Changing an antibody Fv against a Sulfurovum response regulator

The target is a two-component response regulator from Sulfurovum sp., possibly just one domain of it. The binder is an antibody Fv, with heavy (HC) and light (LC) variable domains each numbered sequentially. All structures and binding outcomes here come from computation, not experiment.

Target: MSLKNFGAKTILIAEDDTFNMQLLQALLANISTFKTIPSYDGAEALEILNSSGTEIDMILLDIRMPIMTGEEFLKEIKGNTALSDIPVLVISVDQDNEAELREMGAVDFIQKPFDINDLEKKISAAFGESN

Starting design: VH: QVQLVESGGGLVKPGGSLRLSCAASGFTFSNGFMSWVRQAPGKGLEWVGRILIKPLNYTTDYAAPVKGRFTFSRDDSKNTLYLQMSSLKTEDTALYYCTTVFQNEYRFGDTYFYWGQGTLVTVSS VL: DIQMTQSPSSLSASVGDRVTITCRASQSIGRNLNWYQQKPGKAPKFLIYAARTRYGGVPSRFRGSGSGTDFTLTISSLQPEDFATYYCQQDTYKSSTFGQGTKVEIK

Backbone model:
Amino acid sequence: MSLKNFGAKTILIAEDDTFNMQLLQALLANISTFKTIPSYDGAEALEILNSSGTEIDMILLDIRMPIMTGEEFLKEIKGNTALSDIPVLVISVDQDNEAELREMGAVDFIQKPFDINDLEKKISAAFGESN
Amino acid sequence: QVQLVESGGGLVKPGGSLRLSCAASGFTFSNGFMSWVRQAPGKGLEWVGRILIKPLNYTTDYAAPVKGRFTFSRDDSKNTLYLQMSSLKTEDTALYYCTTVFQNEYRFGDTYFYWGQGTLVTVSS
Amino acid sequence: DIQMTQSPSSLSASVGDRVTITCRASQSIGRNLNWYQQKPGKAPKFLIYAARTRYGGVPSRFRGSGSGTDFTLTISSLQPEDFATYYCQQDTYKSSTFGQGTKVEIK
């Protein structure tokens, strides 16, 4: 099950730490042909979605961001019919309320700490390897 | 205490070779992206290259002036970064810094940046 | 290759002055920009990463701003220990480039 099988999908990454962002982008470049678009807070991520959302196939969301929380971000995008179908994969820690976030529309979670295999499996599942 | 200690600098003639080492301590070395940065006497900072971590296949990238002449490697079991230099030119004369960016507990924690004090390489006839 | 151009190359200032240093990238680098301070005979000290985020322990008088191609480091009230050379750096997981540096001297 290789992410390269999904082709050139576009992933919006919402993550406030530049090393984490660079690590995620490097990992994805190593295991996929995806295009990644970085955003460093929820407001920046929302601006990208409002201007280019129909081109975004998945959102990787770190729930703990400055300016706009991940919860606020989820509410905004799931309340917008143009954006509500974009799968949101949440990067979380033990303290996060995953049940509540799933009710708000998150499709799944990658719990910190994780490795490249966890990332690959969760992204594959979120794109629906249902066949 | 995080420490990066470079060694192996010295005087070498043009066309020669030299191997620099950077001994790291005080953090999980295998989680750190490692770089070399150089500074010619009285000049600015110049990025030399980077070597990534094992999950990223230890991928290396080099600045154009050194590509094909310099080779990075790392030994995570010895917490050591290496720079093999060959076909040295007078333009390679500089203080060579080892640098790192890493996260303390596991990937996606707090991010830390450190620089060594440098080792001097002089390329002269 | 992404080129980083700093302005000015040098400046003279007095303690208490507001100092502004700019850095321009030859193409968009998002927020992948770091700022460093270097004093003579010392290794560079990390000031700002991600264009705007102050590294731990860096005084609040240092402020980074910008995204895309145009970036600014501002020192709101210059202190005696701030006379140094400042470098910007574009820094991605793939490659990196430093600006040529800006020397801040006592007037």

The starting design sits on a largely helical face of the target. HC Phe33, Val101, Gln103, Phe108 and Thr111 surround target Phe19, Asn20 and Leu23, and HC Thr111 hydrogen-bonds to target Asp17. HC Leu56 rests on target Ala26 and Leu27. LC Asp91 and Tyr93 make backbone hydrogen bonds with target Gln22, while LC Arg31 lies against target Tyr40.

In the first step, HC Leu56→Asn likely makes a much looser binder than the starting design. Leucine, in CDR-H2, covers target Ala26 and Leu27, whereas the asparagine variant cannot be placed reliably. A polar amide is probably a poor partner for two side chains that offer no hydrogen bonds.

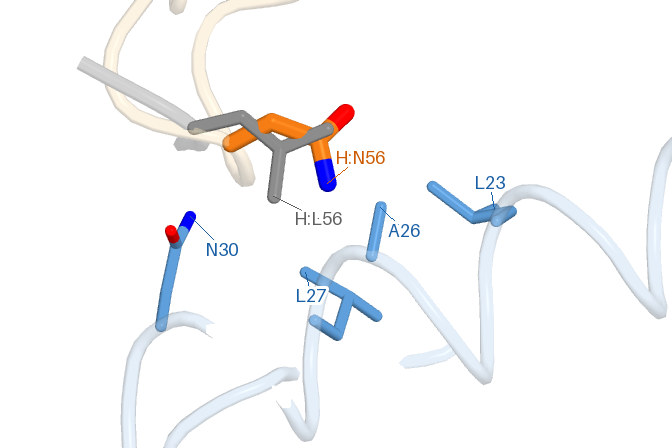
HC Leu56→Asn near target Leu23, Ala26, Leu27 and Asn30, with the old side chain gray, the new one orange and target residues blue. These views use one predicted model apiece and draw its polar contacts as dashes; the text counts only contacts that most of the models share.

Next comes HC Leu56→Trp, and the predicted effect on binding is strongly unfavorable. Again no dependable pose emerges. Tryptophan is hydrophobic but much bulkier than leucine, which suggests that the patch at target Ala26 and Leu27 limits size as well as polarity.

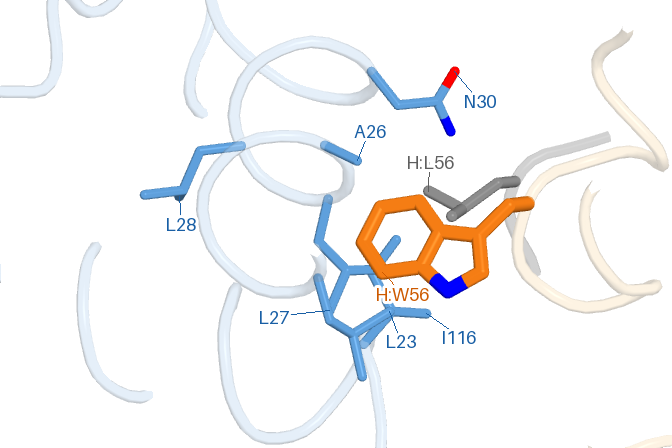
HC Leu56→Trp, overlaid on the earlier pose, near target Ala26, Leu27 and Ile116.

With the starting design still the baseline, HC Phe33→Tyr sharply lowers predicted affinity. This CDR-H1 ring packs against target Phe19 and Leu23, and with tyrosine the binding mode becomes uncertain. The added hydroxyl may be costly to bury between nonpolar side chains.

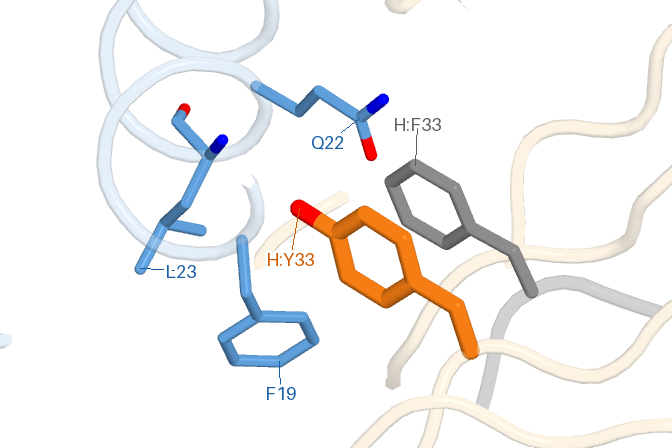
HC Phe33→Tyr beside target Phe19, Gln22 and Leu23.

LC Gly30→Tyr together with LC Tyr93→Phe makes for a better binder in the prediction. Neither residue at LC 30, in CDR-L1, touches the target consistently. In CDR-L3, Phe93 packs against target Gln22 and Ala26, without the tyrosine's backbone hydrogen bond or its contact with target Gln25. HC Phe108 also picks up target Val93. These contacts do not clearly explain the gain, but both changes are carried forward.

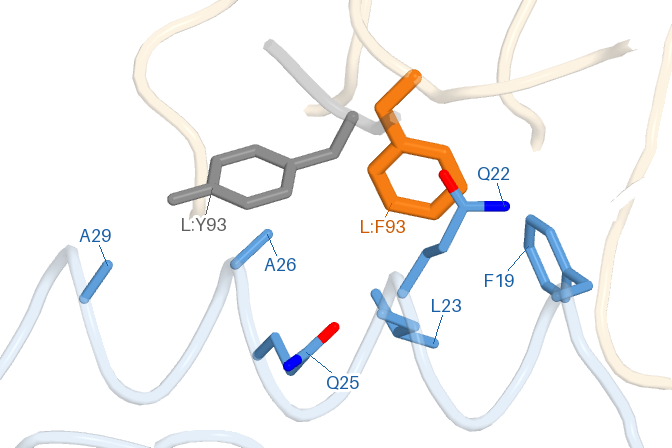
LC Tyr93→Phe near target Gln22, Gln25 and Ala26.

With LC Phe93→Arg, predicted binding falls far below the best design so far. The ring lay against target Gln22 and Ala26, and the arginine variant finds no reliable fit. A flexible, charged chain presumably cannot replace a flat surface on this uncharged stretch of helix.

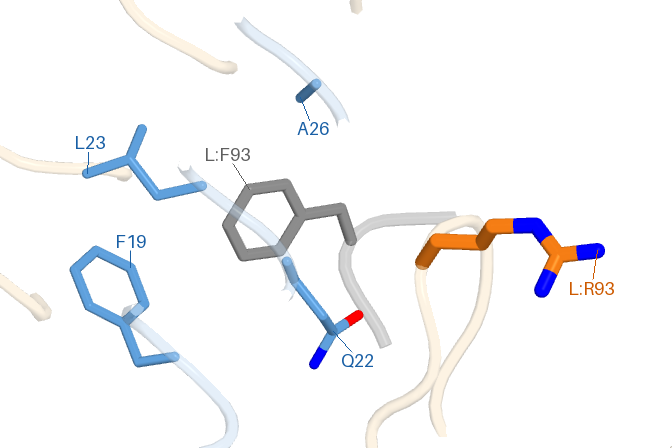
LC Phe93→Arg, overlaid on the earlier pose, near target Gln22 and Ala26.

HC Thr111→Leu with LC Asp91→Asn likely gives a much looser binder. Threonine, in CDR-H3, hydrogen-bonds to target Asp17 and touches target Phe19, and leucine has no hydroxyl for that bond. LC Asp91 binds target Gln22 through a backbone hydrogen bond, which asparagine could in principle keep. The variant's pose is unresolved, and either change could be responsible.

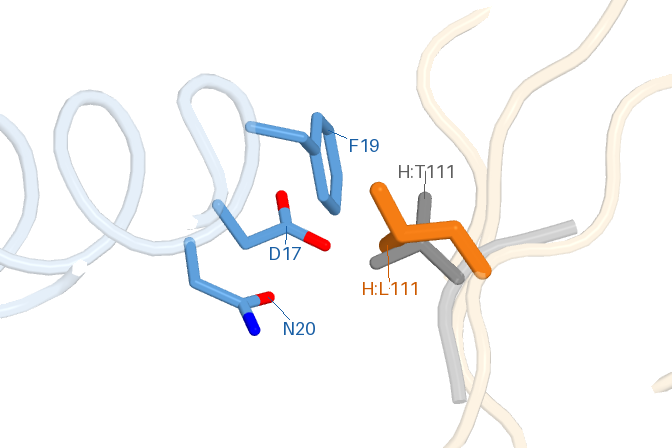
HC Thr111→Leu, overlaid on the earlier pose, near target Asp17, Phe19 and Asn20.

For HC Val101→Asp with LC Phe93→Pro, the computed call is strongly unfavorable. No trustworthy complex results. Aspartate puts a charge where the CDR-H3 valine meets target Phe19, while proline removes the ring from target Gln22 and Ala26 and constrains the loop. Both are plausible causes.

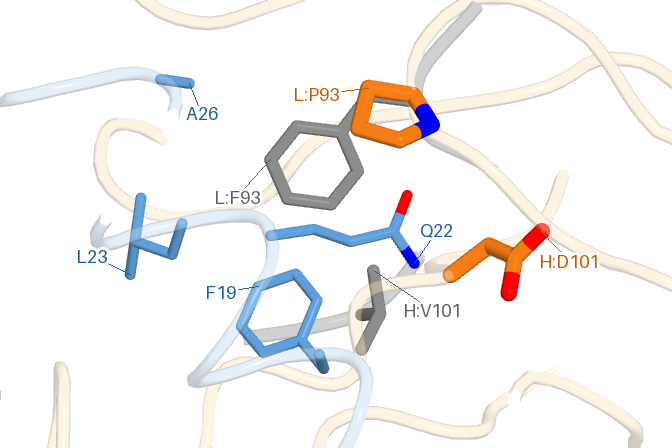
LC Phe93→Pro and HC Val101→Asp, overlaid on the earlier pose, near target Phe19, Gln22, Leu23 and Ala26.

Against the best design so far, HC Arg107→Pro with LC Arg31→Lys lowers predicted affinity. In CDR-H3, Arg107 only grazes target Val93, and proline packs against target Lys112 and Pro113. LC Arg31 lies on target Tyr40 and forms a salt bridge with target Asp41, but lysine holds neither contact. That loss may outweigh the new packing, though proline could also disturb its loop.

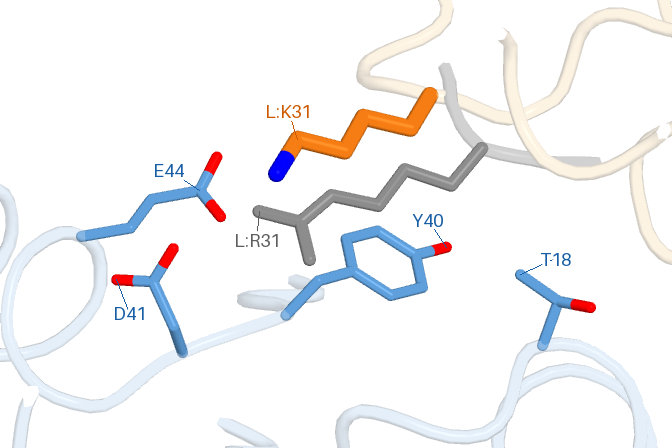
LC Arg31→Lys near target Tyr40, Asp41 and Glu44.

The reversal LC Phe93→Tyr makes for a better predicted binder and is kept. Tyrosine retains target Gln22 and Ala26 and adds target Gln25 and Ala29, although LC Asp91 loses its backbone hydrogen bond. Wider coverage of the helix may explain the gain. The design now differs from the start only by LC Tyr30, which points to that residue as the source of the earlier improvement.

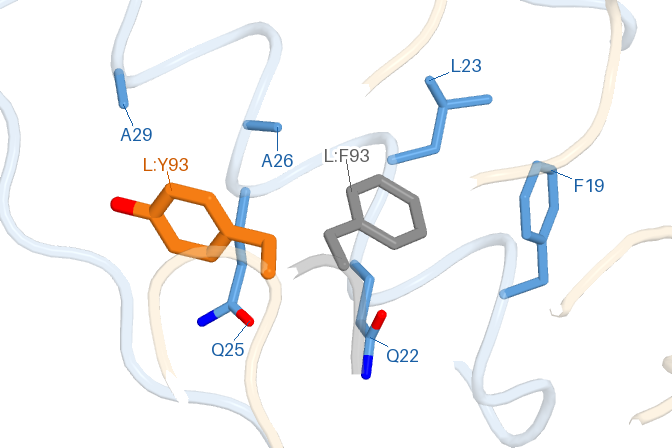
LC Phe93→Tyr near target Gln22, Gln25, Ala26 and Ala29.

With HC Thr59→Pro and HC Gln103→Leu, predicted binding stays about level, and the pair is not kept. Position 59, in CDR-H2, loses a marginal contact with target Asn30, which HC Leu56 now touches. In CDR-H3, leucine gives up glutamine's hydrogen bond to target Asp17 but still packs on target Phe19. That bond seems dispensable here, unless the changes offset each other.

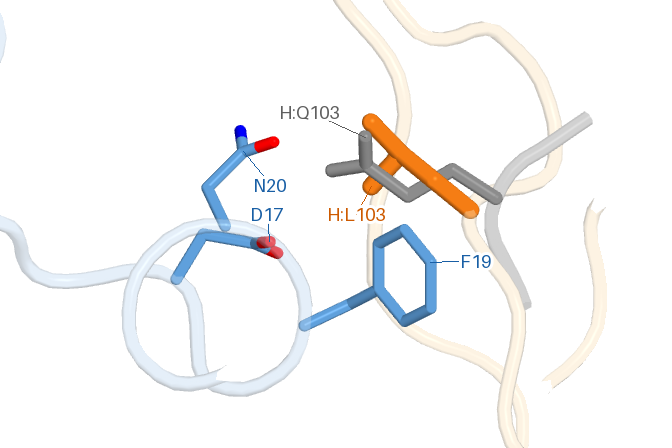
HC Gln103→Leu near target Asp17, Phe19 and Asn20.

HC Phe108→Gly with LC Arg31→Lys likely loosens binding. Glycine gives up the CDR-H3 ring's contact with target Val93 and may make the loop more flexible. This time lysine keeps arginine's packing on target Tyr40 and its salt bridges to target Asp41 and Glu44. Elsewhere, LC Tyr30 loses its contact with target Ile37, and LC Asp91 regains its backbone bond. Both lysine variants fare worse, but neither tests lysine alone.

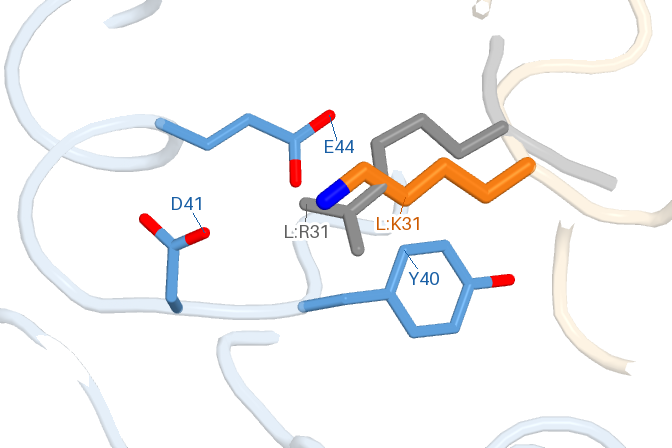
LC Arg31→Lys beside target Tyr40, Asp41 and Glu44.

HC Phe33→Tyr is tried again on the current background, and the prediction is strongly unfavorable. Phenylalanine packs against target Phe19, Gln22 and Leu23. Tyrosine keeps only the Phe19 packing and hydrogen-bonds to the backbone of target Leu23. The new bond apparently does not repay the lost nonpolar fit.

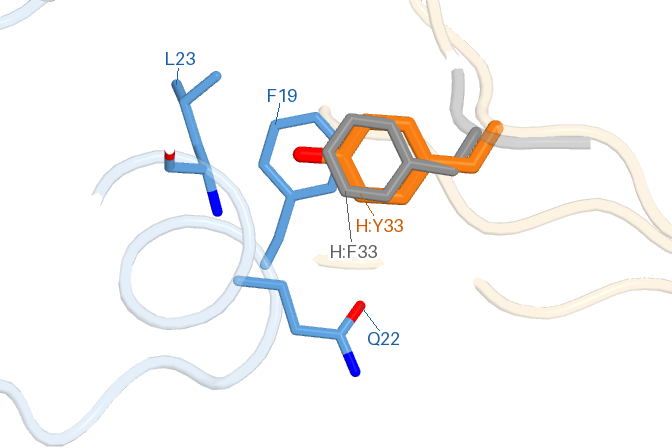
HC Phe33→Tyr among target Phe19, Gln22 and Leu23.

Compared with the best design so far, HC Leu56→Val with LC Thr92→Asp raises predicted affinity, and both are kept. Valine still covers target Ala26 and Leu27, while LC 92, in CDR-L3, only brushes target Gln22 before and after. HC Ile53 now packs on target Leu23, HC Thr59 hydrogen-bonds to target Asn30, and LC Asp91 bonds to target Gln22, though LC Tyr93 loses target Ala29. The smaller valine may let CDR-H2 settle closer, but the credit cannot be divided.

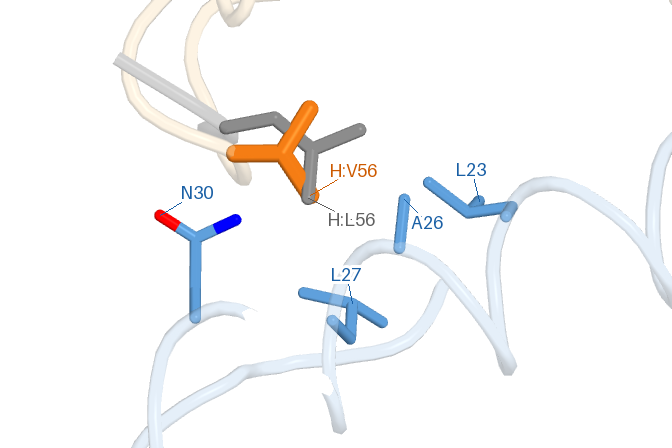
HC Leu56→Val near target Leu23, Ala26, Leu27 and Asn30.

HC Pro55→Ala with LC Tyr93→Phe leaves predicted binding essentially unchanged, and the pair is not kept. Either residue at HC 55, in CDR-H2, only skims target Leu27 and Ile116. Phenylalanine matches tyrosine's packing on target Gln22, Gln25 and Ala26, so the ring appears to matter more than the hydroxyl.

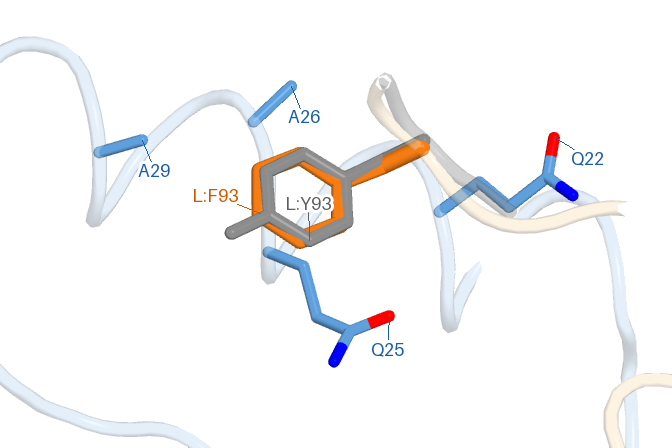
LC Tyr93→Phe beside target Gln22, Gln25, Ala26 and Ala29.

The best design overall carries HC Leu56→Val, LC Gly30→Tyr and LC Thr92→Asp. It has a confidently modelled interface and is predicted to bind far better than the start.

Final design: VH: QVQLVESGGGLVKPGGSLRLSCAASGFTFSNGFMSWVRQAPGKGLEWVGRILIKPVNYTTDYAAPVKGRFTFSRDDSKNTLYLQMSSLKTEDTALYYCTTVFQNEYRFGDTYFYWGQGTLVTVSS VL: DIQMTQSPSSLSASVGDRVTITCRASQSIYRNLNWYQQKPGKAPKFLIYAARTRYGGVPSRFRGSGSGTDFTLTISSLQPEDFATYYCQQDDYKSSTFGQGTKVEIK

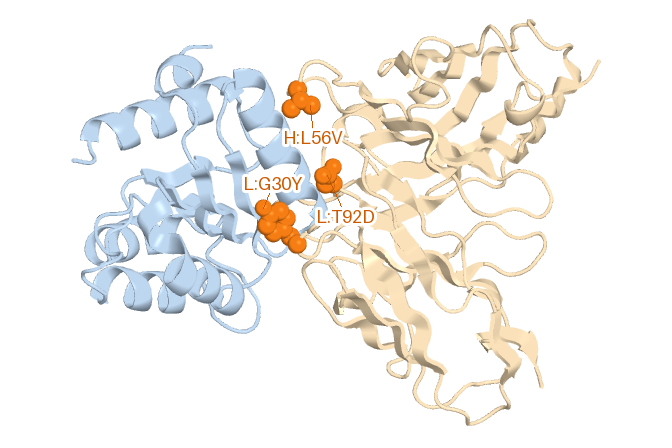
The whole final complex, with the target pale blue, the binder pale orange and side chains that differ from the start as orange spheres.

For this target, the predictions favor nonpolar cover over the helix running through Phe19, Leu23, Ala26 and Leu27. That means phenylalanine at HC 33, a compact aliphatic residue at HC 56 and an aromatic ring at LC 93, with HC Ile53 and Val101 alongside. They also favor LC Tyr30, which ends up against target Ile37 and Pro38. Around this core, the best design pairs LC Arg31 with target Tyr40, Asp41 and Glu44, HC Gln103 and Thr111 with target Asp17, HC Asn57 and Thr59 with target Asn30, and LC Asp91 with target Gln22.

The clearest things to avoid are tyrosine at HC 33, asparagine or tryptophan at HC 56, and arginine at LC 93. On the weaker evidence of paired changes, the predictions also favor leaving HC Val101, Arg107, Phe108 and Thr111 and LC Arg31 and Asp91 as they are.